Scientist: A tryptophan on one of the target's helices marks this site, amid hydrophobic patches and many acidic side chains. The target is an HTH marR-type domain-containing protein from Bacillales: MLNTYIKECLYFTANRLSRVITKMAEDEFAASGLSPTYAYLLMAVYEKEGISQKELGEILHLQPSTVTRLVEKLAVKGLVYNRVEGRMSLIYTTDKGKALEKVIHECWMNLRSRYGAILGHAEGDELSLRLYEVSDQLENKD

The starting binder is a nanobody: QVQLVESGGGLVQAEGSLRLSCLVSGDVILFLVMGWYRQAPGKQREFVARIWFWNDKLYADSVRGRFTISKDNSKKTLYLQMGSLQPEDTAVYYCRLFDRGSYWGQGTQVTVSS

Co-folded model of the target and the binder:
């Protein structure tokens, strides 16, 4: 009976999945020298140089204070810099930060390939997207 | 607000070609992941193709080698070049964008006659 409650509980199953995928991500992103969270922030900047800190928070679903701290740490590492334009802080890669793009891309491909080989590649991507949708649904409440 | 509008569907004979377009409008921050899905009458919606911002691509086995996904970020447009079309490709085709959420278009009908 307890085993059934654990398997049918979204809290337990989601947190277990989170721990499993986090370990996979940490293993695969180790080659970048960055934890996955920092690597994903850089990935957003690679796609849009001059992305604002507000936009980063919206894309990554992070609080403004968390985004600020992550950007500051990347700046200390010499990987990004910011430029204030009006009321916005815009984030850009340095030459050193851009040089990491190939390694980060490889890490991301390896992570997707690793769980895709287990789950099915299209199926793994669809699970990720379904979890995103479920998160949006649960966050939208009256 | 983000809106996706598909176009380029229509009636085509077997072995023909079509090019679908999906125009993205509204407040989009990034074009991180985009894709095409399709739903044939009486069937569940199925994955067709996906493209990531680095241009990595994935195709369903049933369309690999015949369809090509691409994007033009400056035009905010996703494409699906469909070649060697067969009657089993008949479906409503939907584009999908993943930004701050998951967004779907309303679909465009593709009909392949034998």
């Amino acid at each position: 009976m307890l085993n059934t409650y654990i398997k049918e509980c979204l809290y337990f199953t989601a947190n277990r999945l989170s721990r499993v995928i986090t370990k996979m991500a940490e293993d695969e992103f180790a080659a970048s020298g960055l934890s996955p969270t920092y690597a994903y922030l850089l990935m957003a900047v690679y796609e849009k140089e001059g992305i604002s800190q507000k936009e980063l928070g919206e894309i990554l679903h992070l609080q403004p204070s968390t985004v600020t701290r992550l950007v500051e740490k990347l700046a200390v590492k010499g990987l990004v810099y910011n430029r204030v334009e009006g009321r916005m802080s815009l984030i850009y890669t340095t030459d050193k930060g851009k040089a990491l793009e190939k390694v980060i891309h490889e890490c991301w491909m390896n992570l997707r390939s690793r769980y895709g080989a287990i789950l099915g590649h299209a199926e793994g991507d669809e699970l990720s997207l379904r979890l995103y949708e479920v998160s949006d649904q649960l966050e939208n409440k009256d | 607000q983000v809106q996706l509008v598909e176009s380029g569907g229509g009636l085509v004979q077997a072995e023909g070609s079509l090019r679908l377009s999906c125009l993205v409008s509204g407040d989009v921050i990034l074009f991180l992941v985009m894709g095409w899905y399709r739903q044939a009458p009486g069937k569940q919606r199925e994955f067709v193709a996906r493209i990531w911002f680095w241009n990595d691509k994935l195709y369903a086995d049933s369309v690999r080698g015949r369809f090509t996904i691409s994007k033009d970020n400056s035009k905010k447009t996703l494409y699906l070049q469909m070649g060697s079309l067969q009657p089993e490709d008949t479906a409503v085709y939907y584009c999908r964008l993943f930004d701050r959420g998951s967004y779907w278009g309303q679909g465009t009908q593709v009909t392949v006659s034998s």

Colleague: Every structure and binding effect here comes from computational prediction, not measurement. Numbering runs sequentially along each chain, not by an antibody scheme. Each round is compared with the reference, the best design so far.

Scientist: The first round puts arginine in place of the binder's Leu30 in CDR1, and tyrosine in place of Phe53 in CDR2. The leucine touches target Ala44, Glu47, Lys48, Ile51 and Ile59, and the phenylalanine Met43 and Glu47. Is predicted binding improved or worsened?

Colleague: Greatly worsened. No reliable placement emerges, so I can only infer that these partly greasy surfaces tolerate the added polarity or size poorly.

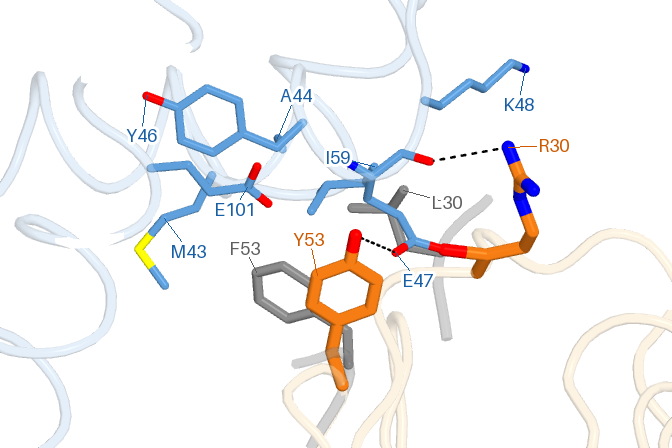
Arginine in place of Leu30 and tyrosine in place of Phe53, with old side chains gray, new ones orange, and target residues, including Met43 and Glu47, blue. Dashes in these pictures mark polar contacts in a single prediction; the text counts only contacts that most of the models share.

Scientist: Take leucine in place of Phe31, which grazes target Glu47, and valine in place of CDR3's Phe98, which rests on target Leu129. Do they strengthen the modelled hold?

Colleague: No, it weakens. Leu31 still grazes Glu47, and Val98 touches target Leu129 and Tyr132, so the contacts don't explain the loss.

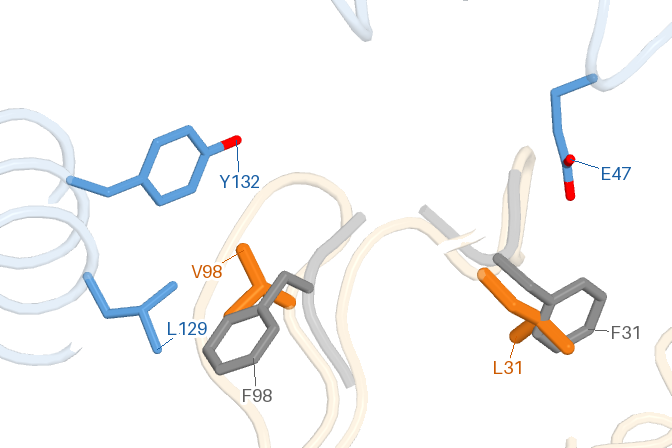
Valine in place of Phe98 and leucine in place of Phe31, with target Glu47, Leu129 and Tyr132.

Scientist: Consider glutamate in place of Leu58, which lies against target His121 and Ala122, and serine in place of Asp99, whose backbone hydrogen-bonds to target Tyr132. Is predicted binding damaged?

Colleague: Yes, badly. Ser99 keeps the backbone bond, but Glu58 only skims target Arg112, His121 and Asp125. Lost packing and an acid near Asp125 may be responsible.

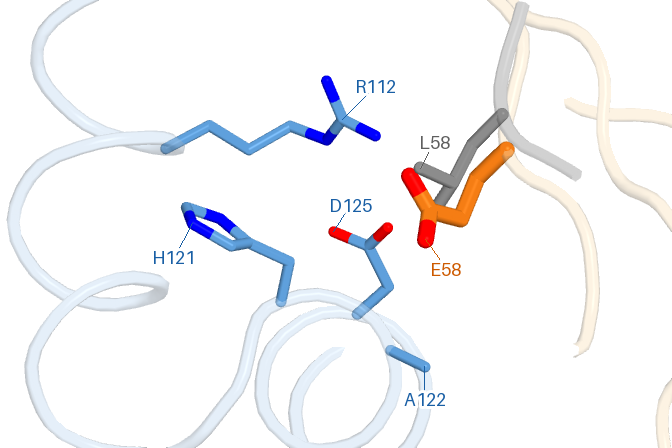
Glutamate in place of Leu58, with target Arg112, His121, Ala122 and Asp125.

Scientist: Next come threonine in place of Trp54 and lysine in place of Ser102. The tryptophan sits among target Met43, Ile104, His105 and Trp108 and hydrogen-bonds to Glu101, while the serine bonds to target Glu133. Improvement or regression?

Colleague: A large predicted regression, with no dependable pose. Threonine probably cannot fill the space the big ring leaves, though the lysine may contribute.

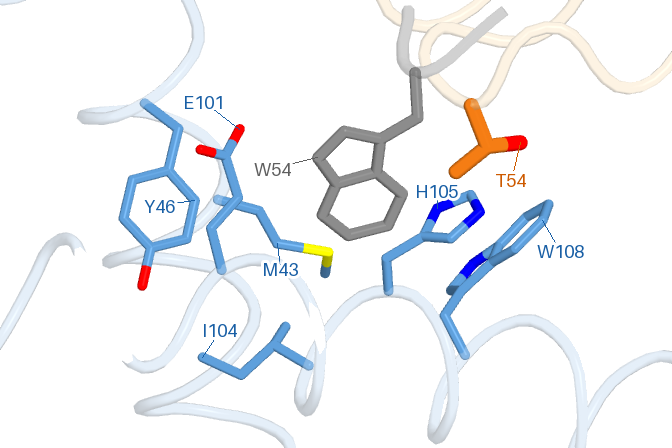
Threonine in place of Trp54, with target Met43, Glu101, Ile104, His105 and Trp108.

Scientist: What about leucine in place of Ile29, which touches target Ile51, Glu55, Glu58 and Ile59, with threonine in place of Phe53, beside target Met43 and Glu47? Is the grip stronger?

Colleague: No, it is predicted to be far weaker, and the pose is uncertain. Altered branching or the missing ring could spoil the fit.

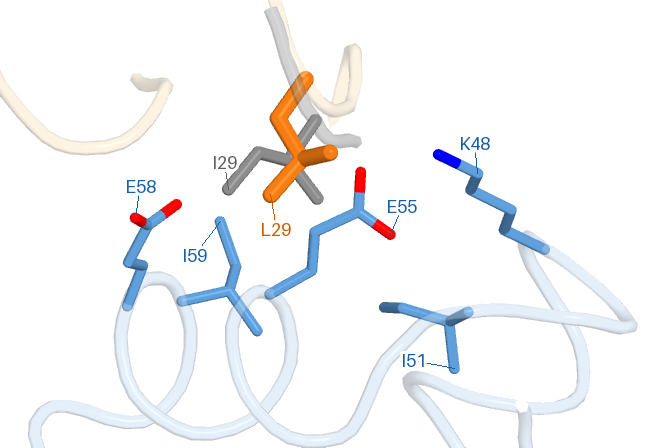
Leucine in place of Ile29, with target Ile51, Glu55, Glu58 and Ile59.

Scientist: Assess methionine in place of Leu32, which brushes target Ile59, and glycine in place of Asp56, which hydrogen-bonds to target His105 and leans on Trp108. Do they hurt?

Colleague: They do; computed binding suffers greatly, and no clear pose forms. Glycine removes the side chain and may loosen CDR2.

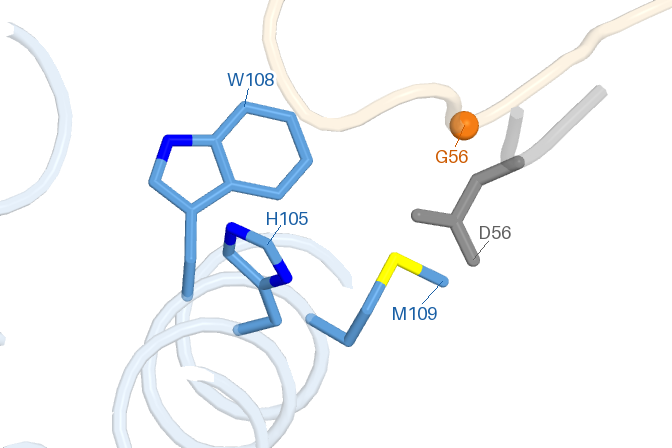
Glycine in place of Asp56, with target His105, Trp108 and Met109.

Scientist: Still from the starting design, take methionine in place of Leu30, on the target patch around Ala44 and Ile59, and tyrosine in place of Gly101, which hardly reaches target Tyr132 and Asp136. Better or worse?

Colleague: Better in the prediction, so both changes enter the reference. Met30 lies against target Ala44, Glu47 and Ile59, and Tyr101 against Asp136. Binder Leu32 settles onto target Ile59, while Ile29 and Arg100 gain backbone hydrogen bonds to target Lys48 and His61, respectively. A flexible hydrophobic chain and an added ring may seat the loops better, but neither earns the credit alone.

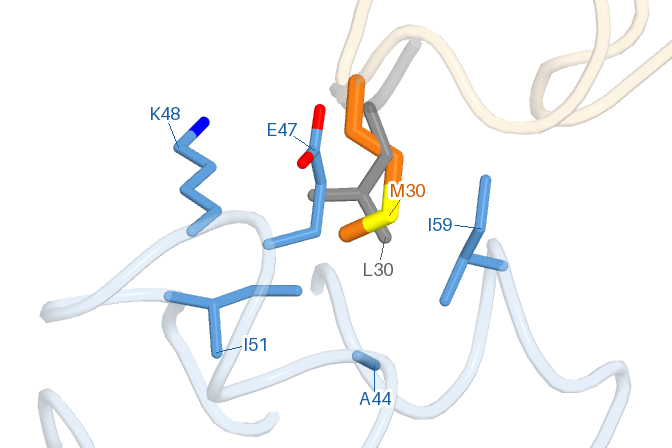
Methionine in place of Leu30, with target Ala44, Glu47 and Ile59.

Scientist: Now serine goes in place of Asp56, still on target His105 and Trp108, and lysine in place of Phe98, now on target Leu129 and Tyr132. Does the hold tighten?

Colleague: No, the modelled hold is much weaker, without a trustworthy pose. Charge may suit that hydrophobic patch poorly, and serine may be too short.

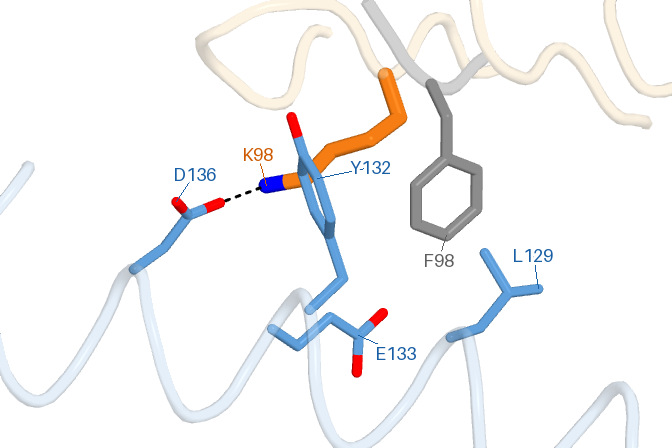
Lysine in place of Phe98, with target Leu129, Tyr132, Glu133 and Asp136.

Scientist: Pair that same serine in place of Asp56 with leucine in place of Ser102, the hydrogen-bond partner of target Glu133. Is there damage?

Colleague: Yes, predicted binding falls sharply. Leu102 touches target Tyr132 and Glu133 without the bond, and Ser56 has no stable partner. Binder Trp54 loses its bond to target Glu101 and its contact with Ile104, and Leu58 leaves target Ala122. Position 56 may help brace CDR2.

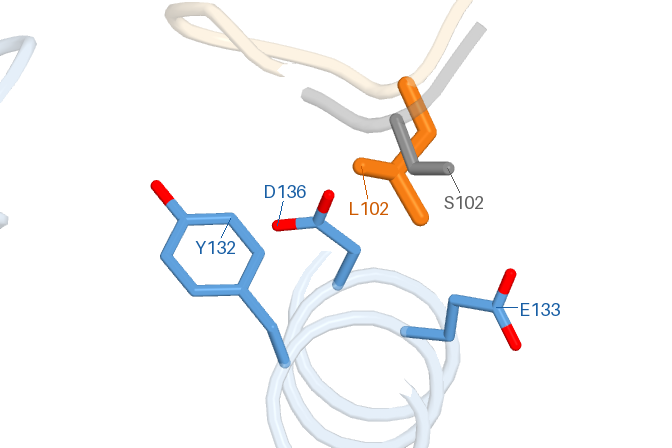
Leucine in place of Ser102, with target Tyr132, Glu133 and Asp136.

Scientist: Try tyrosine in place of Ile29, which meets target Lys48, Glu55 and Ile59, and glutamate in place of Leu58, on target Ala122. A gain or a setback?

Colleague: A large computed setback. Tyr29 hydrogen-bonds to target Glu58 but loses the backbone bond to Lys48, and the binder's Glu58 merely grazes target Arg112 and Asp125. Binder Leu32 and Asp56 slip off target Ile59 and Trp108, respectively. Bulk and misplaced charge may disturb both loops.

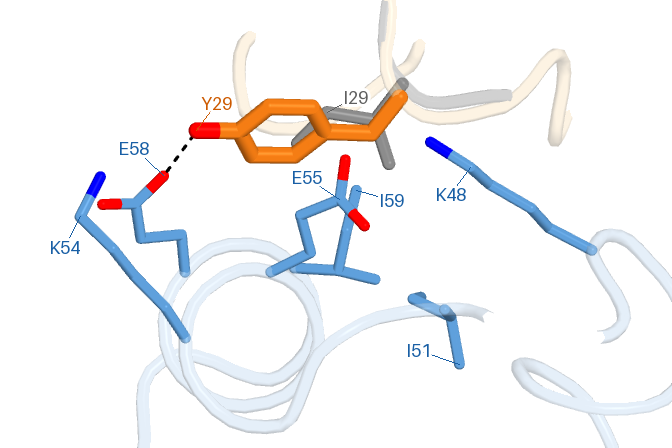
Tyrosine in place of Ile29, with target Lys48, Glu55, Glu58 and Ile59.

Scientist: On that same patch, put methionine in place of Ile29, and add serine in place of Arg100. The arginine salt-bridges target Glu58 and makes backbone bonds to His61 and Tyr132. Does binding strengthen?

Colleague: No, it is expected to weaken greatly, and the placement is unresolved. Serine cannot form that salt bridge, which is one plausible cause.

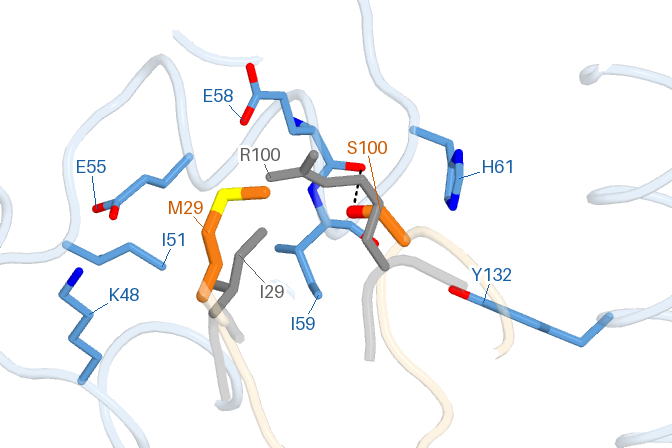
Serine in place of Arg100 and methionine in place of Ile29, with target Glu58, Ile59, His61 and Tyr132.

Scientist: Does it hurt to have phenylalanine in place of Asp56, by target His105 and Trp108, and asparagine in place of Asp99, backbone-bonded to target Tyr132?

Colleague: It does; predicted binding suffers heavily, with no convincing pose. A bulky ring unable to hydrogen-bond may crowd position 56.

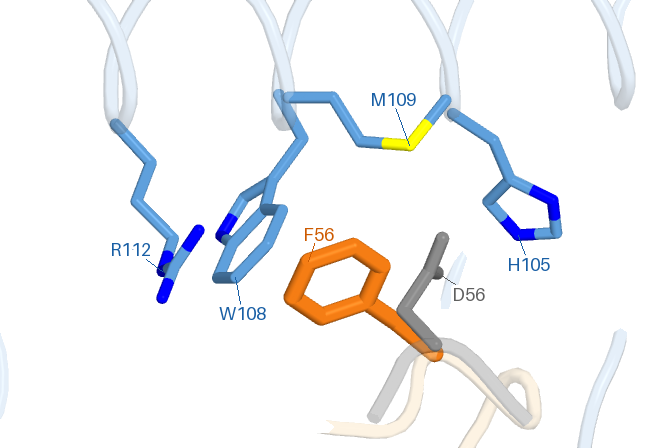
Phenylalanine in place of Asp56, with target His105, Trp108 and Arg112.

Scientist: Take tryptophan in place of Tyr101, which rests on target Asp136, and leucine in place of Ser102, bonded to target Glu133. Improvement or regression?

Colleague: A predicted regression. Trp101 still meets Asp136, and Leu102 touches target Leu129 and Glu133. The serine's hydrogen bond and binder Asp99's backbone bond to target Tyr132 both disappear, which may explain it.

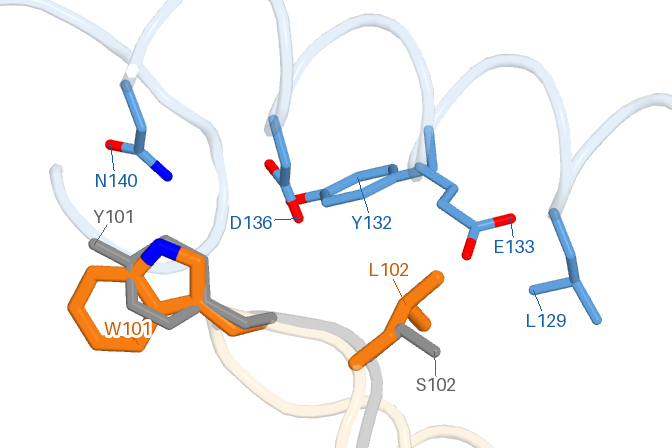
Leucine in place of Ser102 and tryptophan in place of Tyr101, with target Leu129, Glu133 and Asp136.

Scientist: Consider phenylalanine in place of Arg50, which salt-bridges target Asp125 and Glu126 and touches Leu129, with asparagine in place of Asp56, on target His105 and Trp108. Is the hold stronger?

Colleague: Yes, predicted binding strengthens, and both changes join the reference. Phe50 rests on Leu129, while Asn56 keeps Trp108 and hydrogen-bonds to target Arg112. Binder Tyr37 shifts from target Glu126 to Glu133, and Leu32 from target Ile59 to Glu47. The interface seems to resettle enough to offset the lost salt bridges, though either change could drive that.

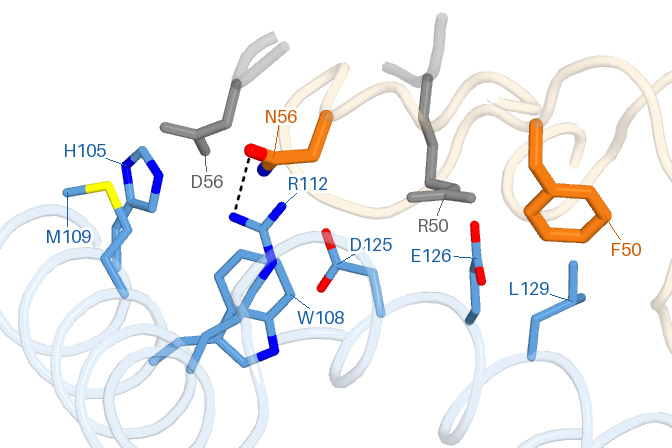
Asparagine in place of Asp56 and phenylalanine in place of Arg50, with target Trp108, Arg112 and Leu129.

Scientist: Assess valine in place of Ile29, which meets target Lys48, Ile51, Glu55 and Ile59, and arginine in place of Tyr59, which brushes target Glu126. Any harm?

Colleague: Yes, modelled binding suffers. Val29 keeps those partners except Ile51, and Arg59 finds no lasting contact, although binder Trp52 gains target Ser128 and Leu129. Valine's shorter reach may matter.

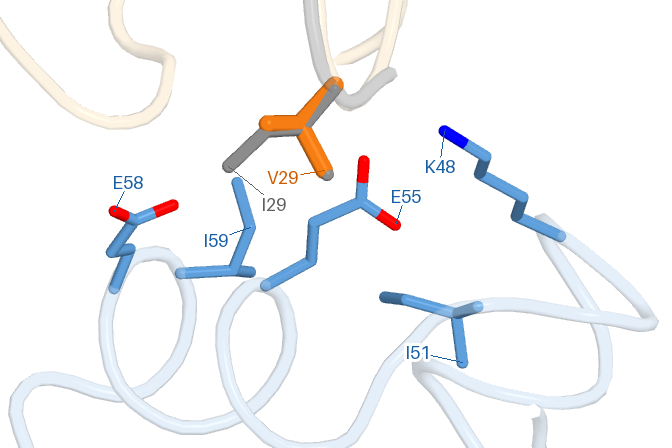
Valine in place of Ile29, with target Lys48, Ile51, Glu55 and Ile59.

Scientist: Which design comes out best?

Colleague: The one carrying Met30, Phe50, Asn56 and Tyr101. It has a confidently modelled interface and is predicted to bind far better than the start: QVQLVESGGGLVQAEGSLRLSCLVSGDVIMFLVMGWYRQAPGKQREFVAFIWFWNNKLYADSVRGRFTISKDNSKKTLYLQMGSLQPEDTAVYYCRLFDRYSYWGQGTQVTVSS

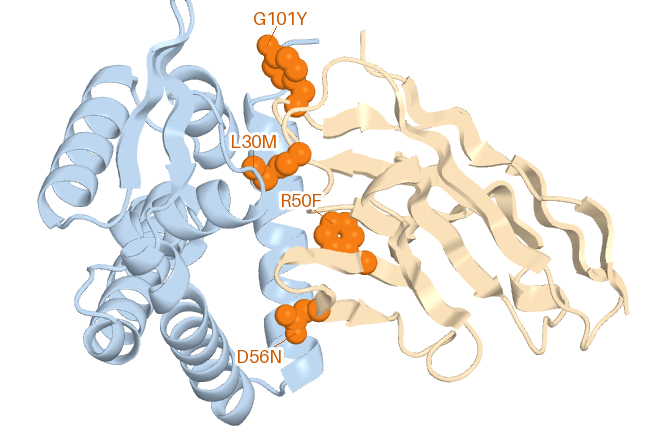
The whole final complex, with the target pale blue, the binder pale orange and side chains that differ from the start as orange spheres.

Scientist: So what does this target want?

Colleague: The predictions favor hydrophobic packing edged with polar partners. In CDR1, that means Ile29 and Met30 against target Ile59. In CDR2, it means aromatic Trp52, Phe53 and Trp54 around target Met43 and Trp108, a medium-sized hydrogen-bonding residue at 56, and Phe50 and Leu58 on target Leu129. In CDR3, Phe98 covers target Tyr132, Arg96 and Arg100 pair with target acids, and Ser102 supplies a hydrogen bond.

Because the changes come in pairs, individual blame is tentative. Still, the predictions disfavor replacing the binder's Ile29, removing the rings at 53, 54 or 98, putting arginine at 30 or glutamate at 58, making 56 tiny or bulky, and giving up Arg100 or Ser102.